# Refining an antibody against 6-O-methylguanine DNA methyltransferase

Our target is the DNA binding domain of 6-O-methylguanine DNA methyltransferase from Alphaproteobacteria.

Target sequence: MRRALLGYVGEIPVGSVVEVATLAEALNLPARHVAHILSRLGDDEAELLPWHRVIPRGGAFTKAQMGRPRTIRQIGLLQAEGVPFVDGDRLDMASVTCWQPPDTHLSTFWADLEDDEPA

Starting antibody Fv, numbered sequentially along each chain: VH: QVQLVQSGAEVKKPGASVKVSCKASGYTFTDYFINWVRQATGQGLEWMGWMNLGNGITGYAQKFQGRVTMTRNTSISTAYMELSSLRSEDTAVYYCARGGPLSTGSFLYRMDVWGQGTTVTVSS VL: QSVLTQPPSVSAAPGQKVTISCSGSSSNVELESVYWYQQLPGTAPKLLIYSNKKRPSGIPDRFSGSKSGTSATLGITGLQTGDEADYYCGTLDSTRKNYIVFGGGTKLTVL

Co-folded model of the target and the binder:
């Protein structure tokens, strides 16, 4: 599951975004599980993967999220890519390009990941 | 061979402007960020700002906001940094430095290729 | 003053080991990747370490990086006279968007 998620994240094009829920649906995982995995990326993973292109529902960050360093970094990276924002804390969802994960047959990945030890 | 080659040394009077060029070769110019970093004689490195060479968006260090302008000409793979209203304390070596690839989460801060530096002297 | 604190100078004899510290805070070094740059006299800086501990191609393994809490460390073993240079740490300021900060630099003298 983790490997499949990171595989999808690595494919998100420059200037495109995808909601956590869209990835969760494609992977048959709870959205909070996807968010948890992404929140625990190591420094080297966060440097290689465009994790910043995975956005919260509706492109909106909560006030608590806006105070977090990873959120500040995420917004900065998105803005540097030209992703449009409204008022600095919400993506302009009418203008952004939303990426859809490709329809791939990843059933083997799901089976392997589901056999892992609980975290 | 990945390379950044900068324009030659400049001598300016206070109040003038300077425009330093940085020509890239050996890689796809528009797939990267560029950073500008300066260093006064005997001093440390000071980050001035970045440009996304693919779309032209810039971000400037607060100290230079209002005085620095970064531009590019993609047809000749060249980035430019212009600093206006020069003062004696702007006397420094100015470097361009390539950031990481736009395809990653590290495109701003991995400065893996640097230009040779451009000495700018501001004297009254 | 530099946001990231480095000792102004360190020295050691050829063949010895040195470390160079980079002290930051919970808003930079602790949360963001640390990079190290080597600047030989009269030259541009060169990337020495990225992602806290990784070496670019061509950098020998006697250069190492590590990070613990709010402090990062550059280690150099088997010192050579050609290692005499200024060394800078760099990272992001996690409280600002896309804002890069450097340490004040450390002059390494090989005696």
């Amino acid at each position: 599951m983790r490997r499949a998620l990171l595989g999808y994240v690595g494919e998100i094009p420059v200037g495109s975004v995808v909601e956590v829920a869209t990835l969760a649906e494609a992977l048959n995982l709870p959205a909070r599980h996807v968010a948890h995995i992404l929140s625990r990326l190591g420094d080297d993973e966060a440097e290689l993967l465009p994790w910043h292109r995975v956005i919260p529902r509706g492109g909106a960050f909560t006030k608590a999220q806006m105070g977090r360093p990873r959120t500040i970094r995420q917004i900065g990276l998105l803005q540097a890519e030209g992703v449009p924002f409204v008022d600095g804390d919400r993506l302009d969802m009418a203008s952004v390009t939303c990426w859809q994960p490709p329809d791939t047959h990843l059933s083997t990945f799901w089976a392997d990941l589901e056999d892992d030890e609980p975290a | 061979q990945v390379q950044l080659v900068q324009s030659g040394a400049e001598v300016k009077k206070p109040g003038a402007s300077v425009k330093v060029s940085c020509k890239a070769s050996g890689y796809t110019f528009t797939d990267y960020f560029i950073n500008w970093v300066r260093q006064a004689t005997g001093q440390g490195l000071e980050w001035m700002g970045w440009m996304n060479l693919g779309n032209g968006i810039t971000g400037y260090a607060q100290k230079f906001q209002g005085r620095v302008t970064m531009t590019r000409n993609t047809s000749i793979s060249t980035a430019y940094m212009e600093l206006s209203s020069l003062r004696s304390e702007d006397t420094a070596v100015y470097y361009c430095a390539r950031g990481g690839p736009l395809s990653t989460g590290s495109f701003l801060y991995r400065m893996d290729v640097w230009g040779q530096g451009t000495t700018v002297t501001v004297s009254s | 003053q530099s946001v990231l604190t480095q000792p102004p100078s360190v020295s050691a004899a050829p063949g010895q080991k040195v470390t160079i510290s980079c002290s930051g805070s919970s808003s930079n070094v602790e949360l963001e990747s640390v990079y190290w740059y080597q600047q030989l006299p009269g030259t541009a800086p060169k990337l020495l370490i990225y992602s806290n501990k990784k070496r670019p191609s061509g950098i020998p393994d006697r250069f190492s990086g590590s990070k613990s809490g709010t402090s990062a460390t550059l280690g150099i073993t088997g010192l050579q006279t050609g290692d005499e240079a200024d060394y800078y740490c760099g990272t992001l300021d996690s409280t600002r968007k896309n804002y890069i900060v450097f340490g004040g630099g450390t002059k390494l003298t090989v005696l």

All the structures and binding effects here come from a prediction model, not from laboratory measurements.

## Heavy-chain I57->T + F107->V

This mutant is predicted to be tolerated, with no real gain, so the starting design remains our best so far, the incumbent. In CDR-H3, phenylalanine 107 rests on the target's helical L77, A80 and E81, while the smaller valine leans on target E47 instead. Position 57 only grazes the target either way. New contacts elsewhere, including a backbone hydrogen bond from heavy-chain S103 to target R53, may offset the lost packing.

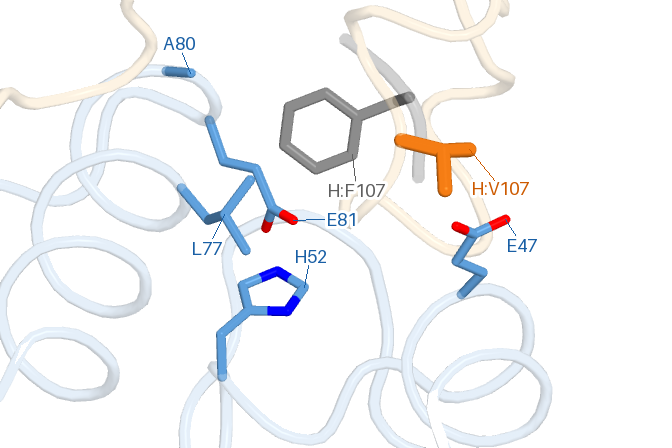
Heavy-chain F107->V near target E47, L77, A80 and E81, with the old side chain gray, the new one orange and target residues blue. Each close-up shows one of several predicted models, with close polar atoms joined by dashes; the discussion ignores those that don't recur across predictions.

## Heavy-chain F33->L + light-chain L92->P

The modelled interaction gets stronger, and we carry both substitutions forward. Curiously, each removes contact: CDR-H1 position 33 leaves target A80, and CDR-L3 position 92 stops brushing target R73. Elsewhere, target E47 gains a hydrogen bond from heavy-chain S106 and packing from light-chain Y50, but loses two light-chain hydrogen bonds. The benefit may be indirect, and we cannot assign it to either substitution.

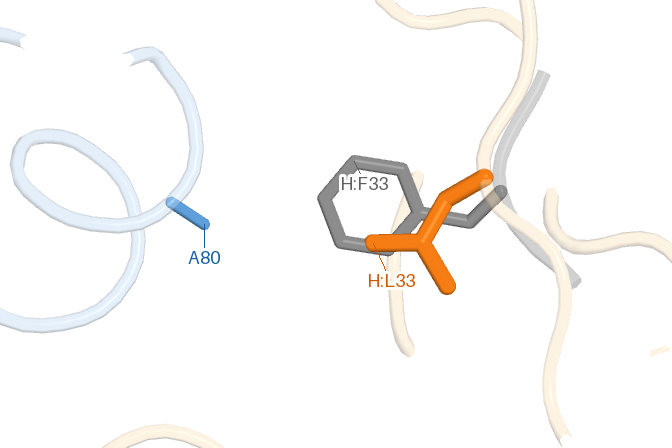
Heavy-chain F33->L beside target A80.

## Heavy-chain Y109->Q + light-chain N98->F

This pair is predicted to bind worse than the new incumbent. The CDR-H3 tyrosine lies against target R73, which glutamine hardly reaches. In CDR-L3, phenylalanine still covers target G76 but cannot make asparagine's hydrogen bond to its backbone. Either loss could matter.

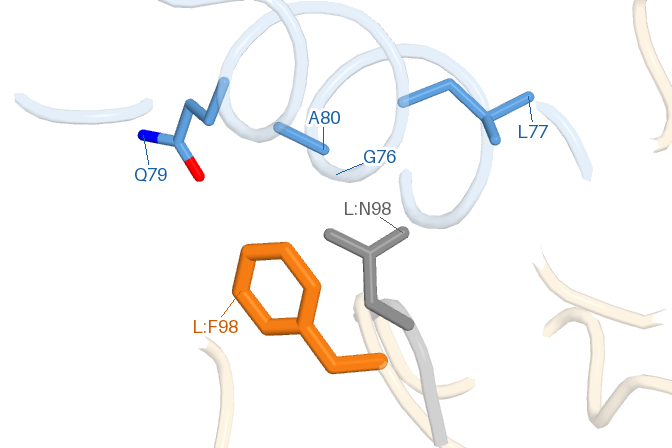
Light-chain N98->F near target G76, L77, Q79 and A80.

## Heavy-chain W50->R + Y109->Q

Here the modelled interaction gets much weaker. Glutamine again gives up the packing on target R73. Meanwhile, CDR-H2 trades a broad tryptophan ring on target A80 for a charged, flexible arginine that scarcely meets it. Alanine's methyl group probably prefers the nonpolar cover.

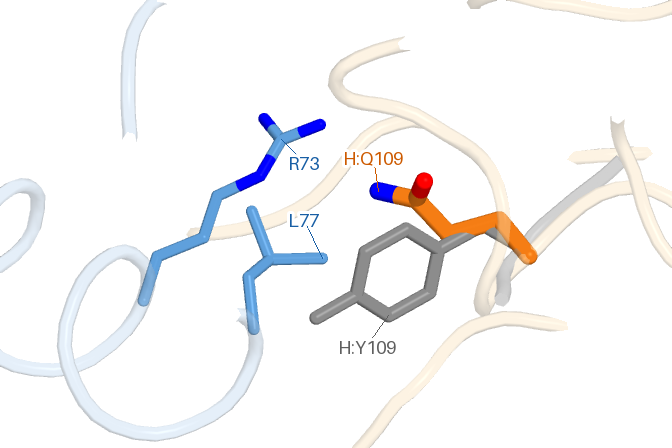
Heavy-chain Y109->Q beside target R73 and L77.

## Heavy-chain S103->T + Y109->F

Predicted binding is essentially unchanged, so the incumbent stays. Threonine 103, like serine, only skims target V14, L48, P50 and R53. Phenylalanine 109 keeps the packing on target R73 and adds L77. Aromatic rings pair well with arginine, and this suggests the ring matters more than tyrosine's hydroxyl.

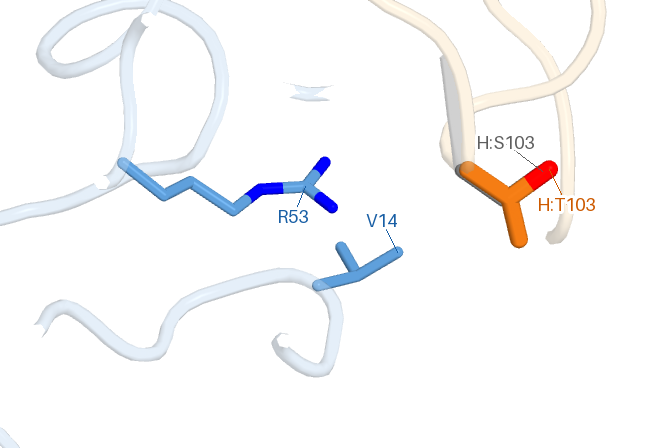
Heavy-chain S103->T near target V14 and R53.

## Heavy-chain L33->F + light-chain K97->P

This combination is predicted to be damaging, although the restored phenylalanine meets target A80 again. In CDR-L3, lysine lies along target I75 and G76, whereas proline touches I72, a turn earlier on that helix. Proline's short reach or rigid backbone may be the problem, but we have also undone half of the earlier improvement.

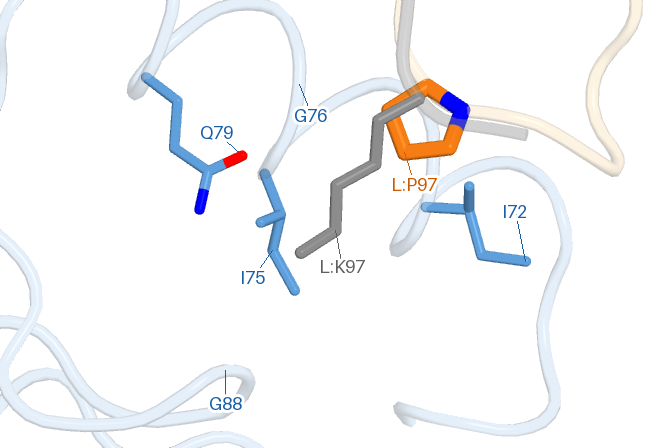
Light-chain K97->P near target I72, I75 and G76.

## Heavy-chain T104->N + light-chain S33->H

The mutant is predicted to bind far worse. Asparagine keeps CDR-H3 against target L48. In CDR-L1, where serine hardly reaches target E47, histidine hydrogen-bonds to it and presses on both E47 and D43. These contacts do not explain the drop, and they remind us that added contact need not help.

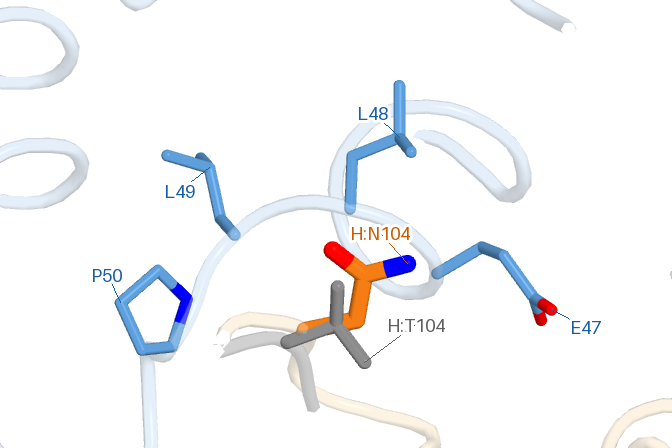
Heavy-chain T104->N beside target E47, L48, L49 and P50.

## Heavy-chain G105->L + light-chain E32->W

These substitutions are predicted to be severely damaging, and the antibody can no longer be placed reliably on the target. In the incumbent, the glycine bonds backbone to backbone with target L49, and the CDR-L1 glutamate forms a salt bridge with target R73. Leucine may crowd that close approach, while tryptophan removes the complementary charge.

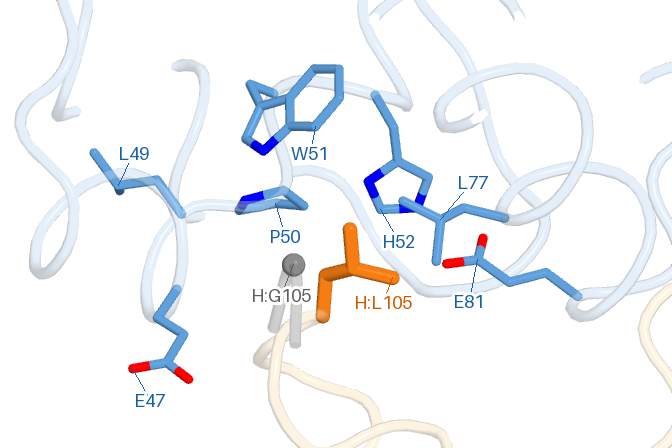
Heavy-chain G105->L among target E47, L49, P50, W51 and H52.

## Light-chain Y50->D + N52->E

The modelled interaction weakens sharply. Framework residue Y50 normally sits against target E47, and N52 in CDR-L2 hydrogen-bonds to target D43. Now each of those target acids faces another negative charge, so repulsion is the likely explanation.

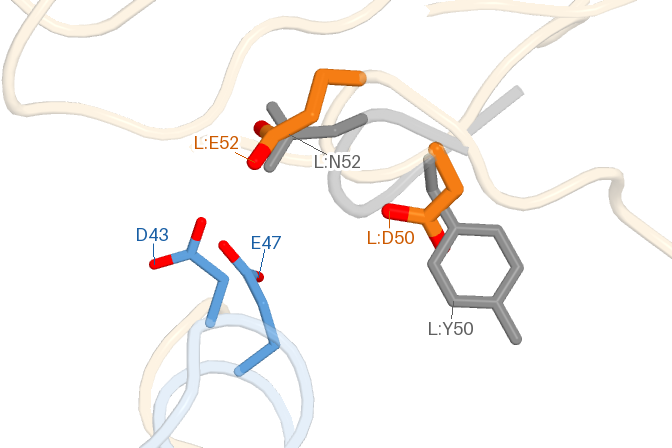
Light-chain Y50->D + N52->E facing target D43 and E47.

## Heavy-chain L102->I + light-chain K97->P

This mutant is predicted to bind worse. Isoleucine preserves both of leucine's CDR-H3 contacts, the packing on target V14 and the backbone hydrogen bond to target R53. Proline again exchanges target I75 and G76 for I72. That repetition makes it our main suspect, although it is not tested alone.

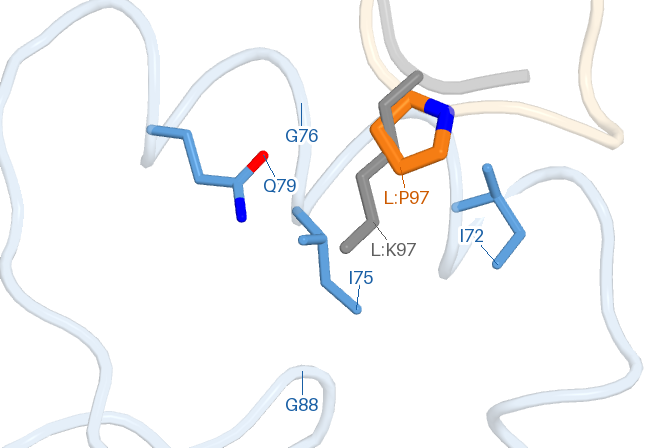
Light-chain K97->P alongside target I72, I75, G76 and Q79.

## Heavy-chain W50->Y + N52->H

With these CDR-H2 substitutions, the modelled interaction gets weaker. Tyrosine still offers target A80 a ring, but histidine loses asparagine's hydrogen bond to the A80 backbone. Heavy-chain N55 lets go of that backbone too, so lost polar anchoring is a plausible cause.

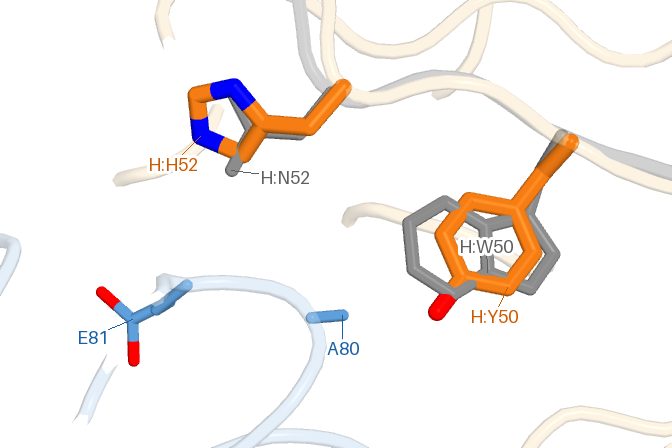
Heavy-chain W50->Y + N52->H beside target A80 and E81.

## Heavy-chain G105->D + Y109->F

Predicted binding is far worse, and no trustworthy bound arrangement emerges. Recall that phenylalanine 109 keeps its hold on target R73 in a tolerated mutant, which points us toward position 105. Both leucine and aspartate there now accompany a collapse, suggesting that the backbone pairing with target L49 leaves little room for a side chain.

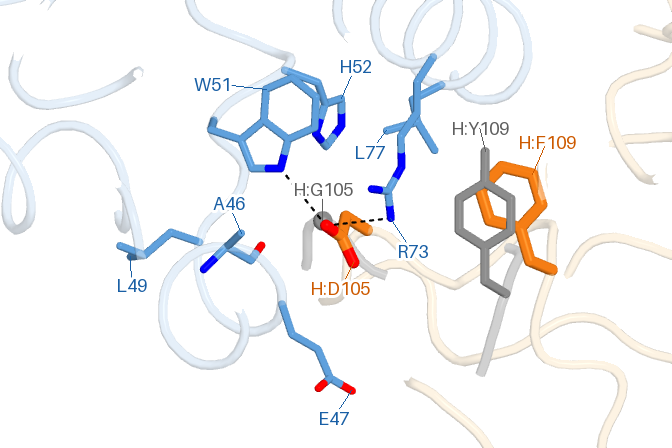
Heavy-chain G105->D + Y109->F near target E47, L49, R73 and L77.

## Heavy-chain T104->V + R110->K

This CDR-H3 pair is predicted to be damaging. Valine, close to threonine in shape, stays against target L48. Lysine, however, fails to keep arginine's salt bridge with target E47, which also loses contacts from heavy-chain S106 and light-chain Y50. Positive charge alone may not replace arginine's reach and geometry.

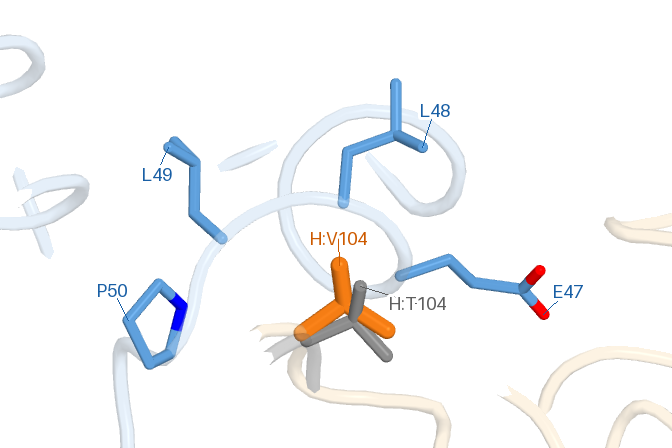
Heavy-chain T104->V near target E47, L48, L49 and P50.

## Heavy-chain N55->K + T104->R

The mutant is predicted to be advantageous and becomes the incumbent. In CDR-H2, lysine gives up asparagine's hydrogen bonds to the backbone of target A80 and E81, and only brushes E81. Arginine 104 keeps the packing on target L48, while heavy-chain G105 gains a backbone bond to target E47. Extra positive charge may suit this acidic surface, though neither new residue forms a salt bridge and we cannot separate their effects.

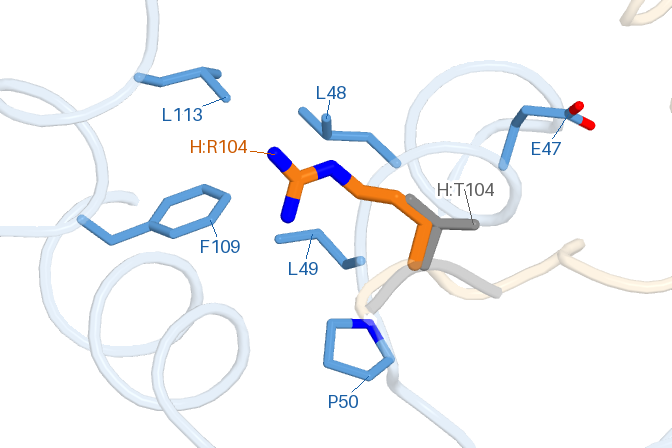
Heavy-chain T104->R near target E47, L48, F109 and L113.

## Heavy-chain R104->I + light-chain K97->P

Against the updated incumbent, the modelled interaction gets much weaker. Isoleucine still contacts target L48 but carries no charge, and proline once more leaves target I75 and G76 for I72. Removing two positive side chains from the antibody may compound that shift in packing.

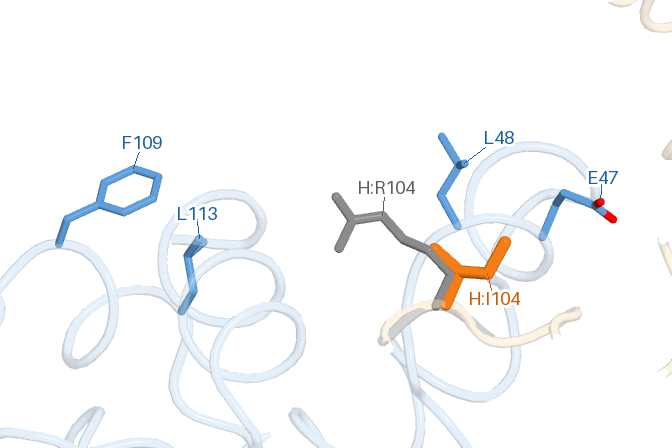
Heavy-chain R104->I near target E47, L48, F109 and L113.

## Heavy-chain R104->K + S106->I

This pair is predicted to bind far worse. Lysine abandons target L48 for a salt bridge with target D112. Isoleucine keeps serine's backbone bond and packing with target E47 but, lacking a hydroxyl, loses the hydrogen bond to target R73. Heavy-chain G105 also releases target L49, so the loop's fit probably suffers more than new salt bridges can repay.

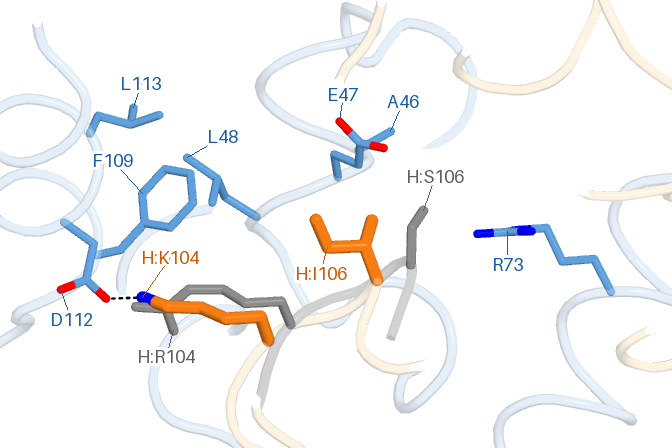
Heavy-chain R104->K + S106->I among target E47, L48, R73 and D112.

## What this target wants from a binder

Our best design carries heavy-chain F33->L + N55->K + T104->R and light-chain L92->P, and is predicted to bind far better than the start.

Final sequence: VH: QVQLVQSGAEVKKPGASVKVSCKASGYTFTDYLINWVRQATGQGLEWMGWMNLGKGITGYAQKFQGRVTMTRNTSISTAYMELSSLRSEDTAVYYCARGGPLSRGSFLYRMDVWGQGTTVTVSS VL: QSVLTQPPSVSAAPGQKVTISCSGSSSNVELESVYWYQQLPGTAPKLLIYSNKKRPSGIPDRFSGSKSGTSATLGITGLQTGDEADYYCGTPDSTRKNYIVFGGGTKLTVL

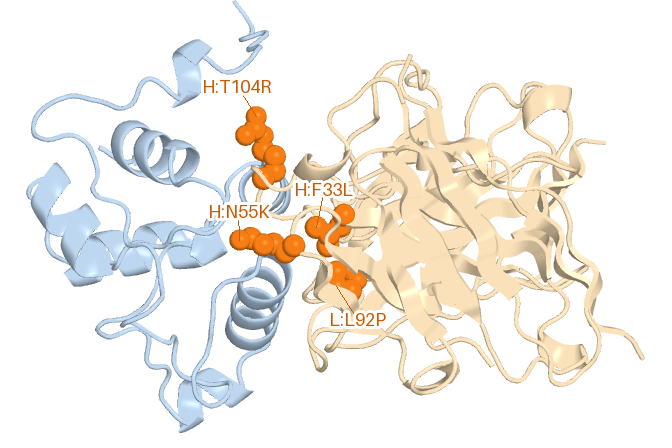
The final complex, with the target pale blue, the antibody pale orange and side chains that differ from the start as orange spheres.

The predictions favor a CDR-H3 that hugs the backbone of target E47 to L49. On the heavy chain, that means glycine at 105, a small hydrogen-bonding serine at 106 and an aromatic ring at 109 against target R73. Arginine appears to suit 104 and 110, while 107 seems more forgiving. At target A80, they favor heavy-chain W50 for cover and N52 for a backbone hydrogen bond.

On the light chain, they favor acidic E32 opposite target R73, neutral Y50 and N52 beside target E47 and D43, and long K97 with polar N98 along target I75 and G76.

Because the substitutions come in pairs, these preferences remain inferences. With that caution, the predictions argue against side chains at heavy-chain 105, proline at light-chain 97, removing the ring at heavy-chain 109, and placing acids opposite target D43 and E47.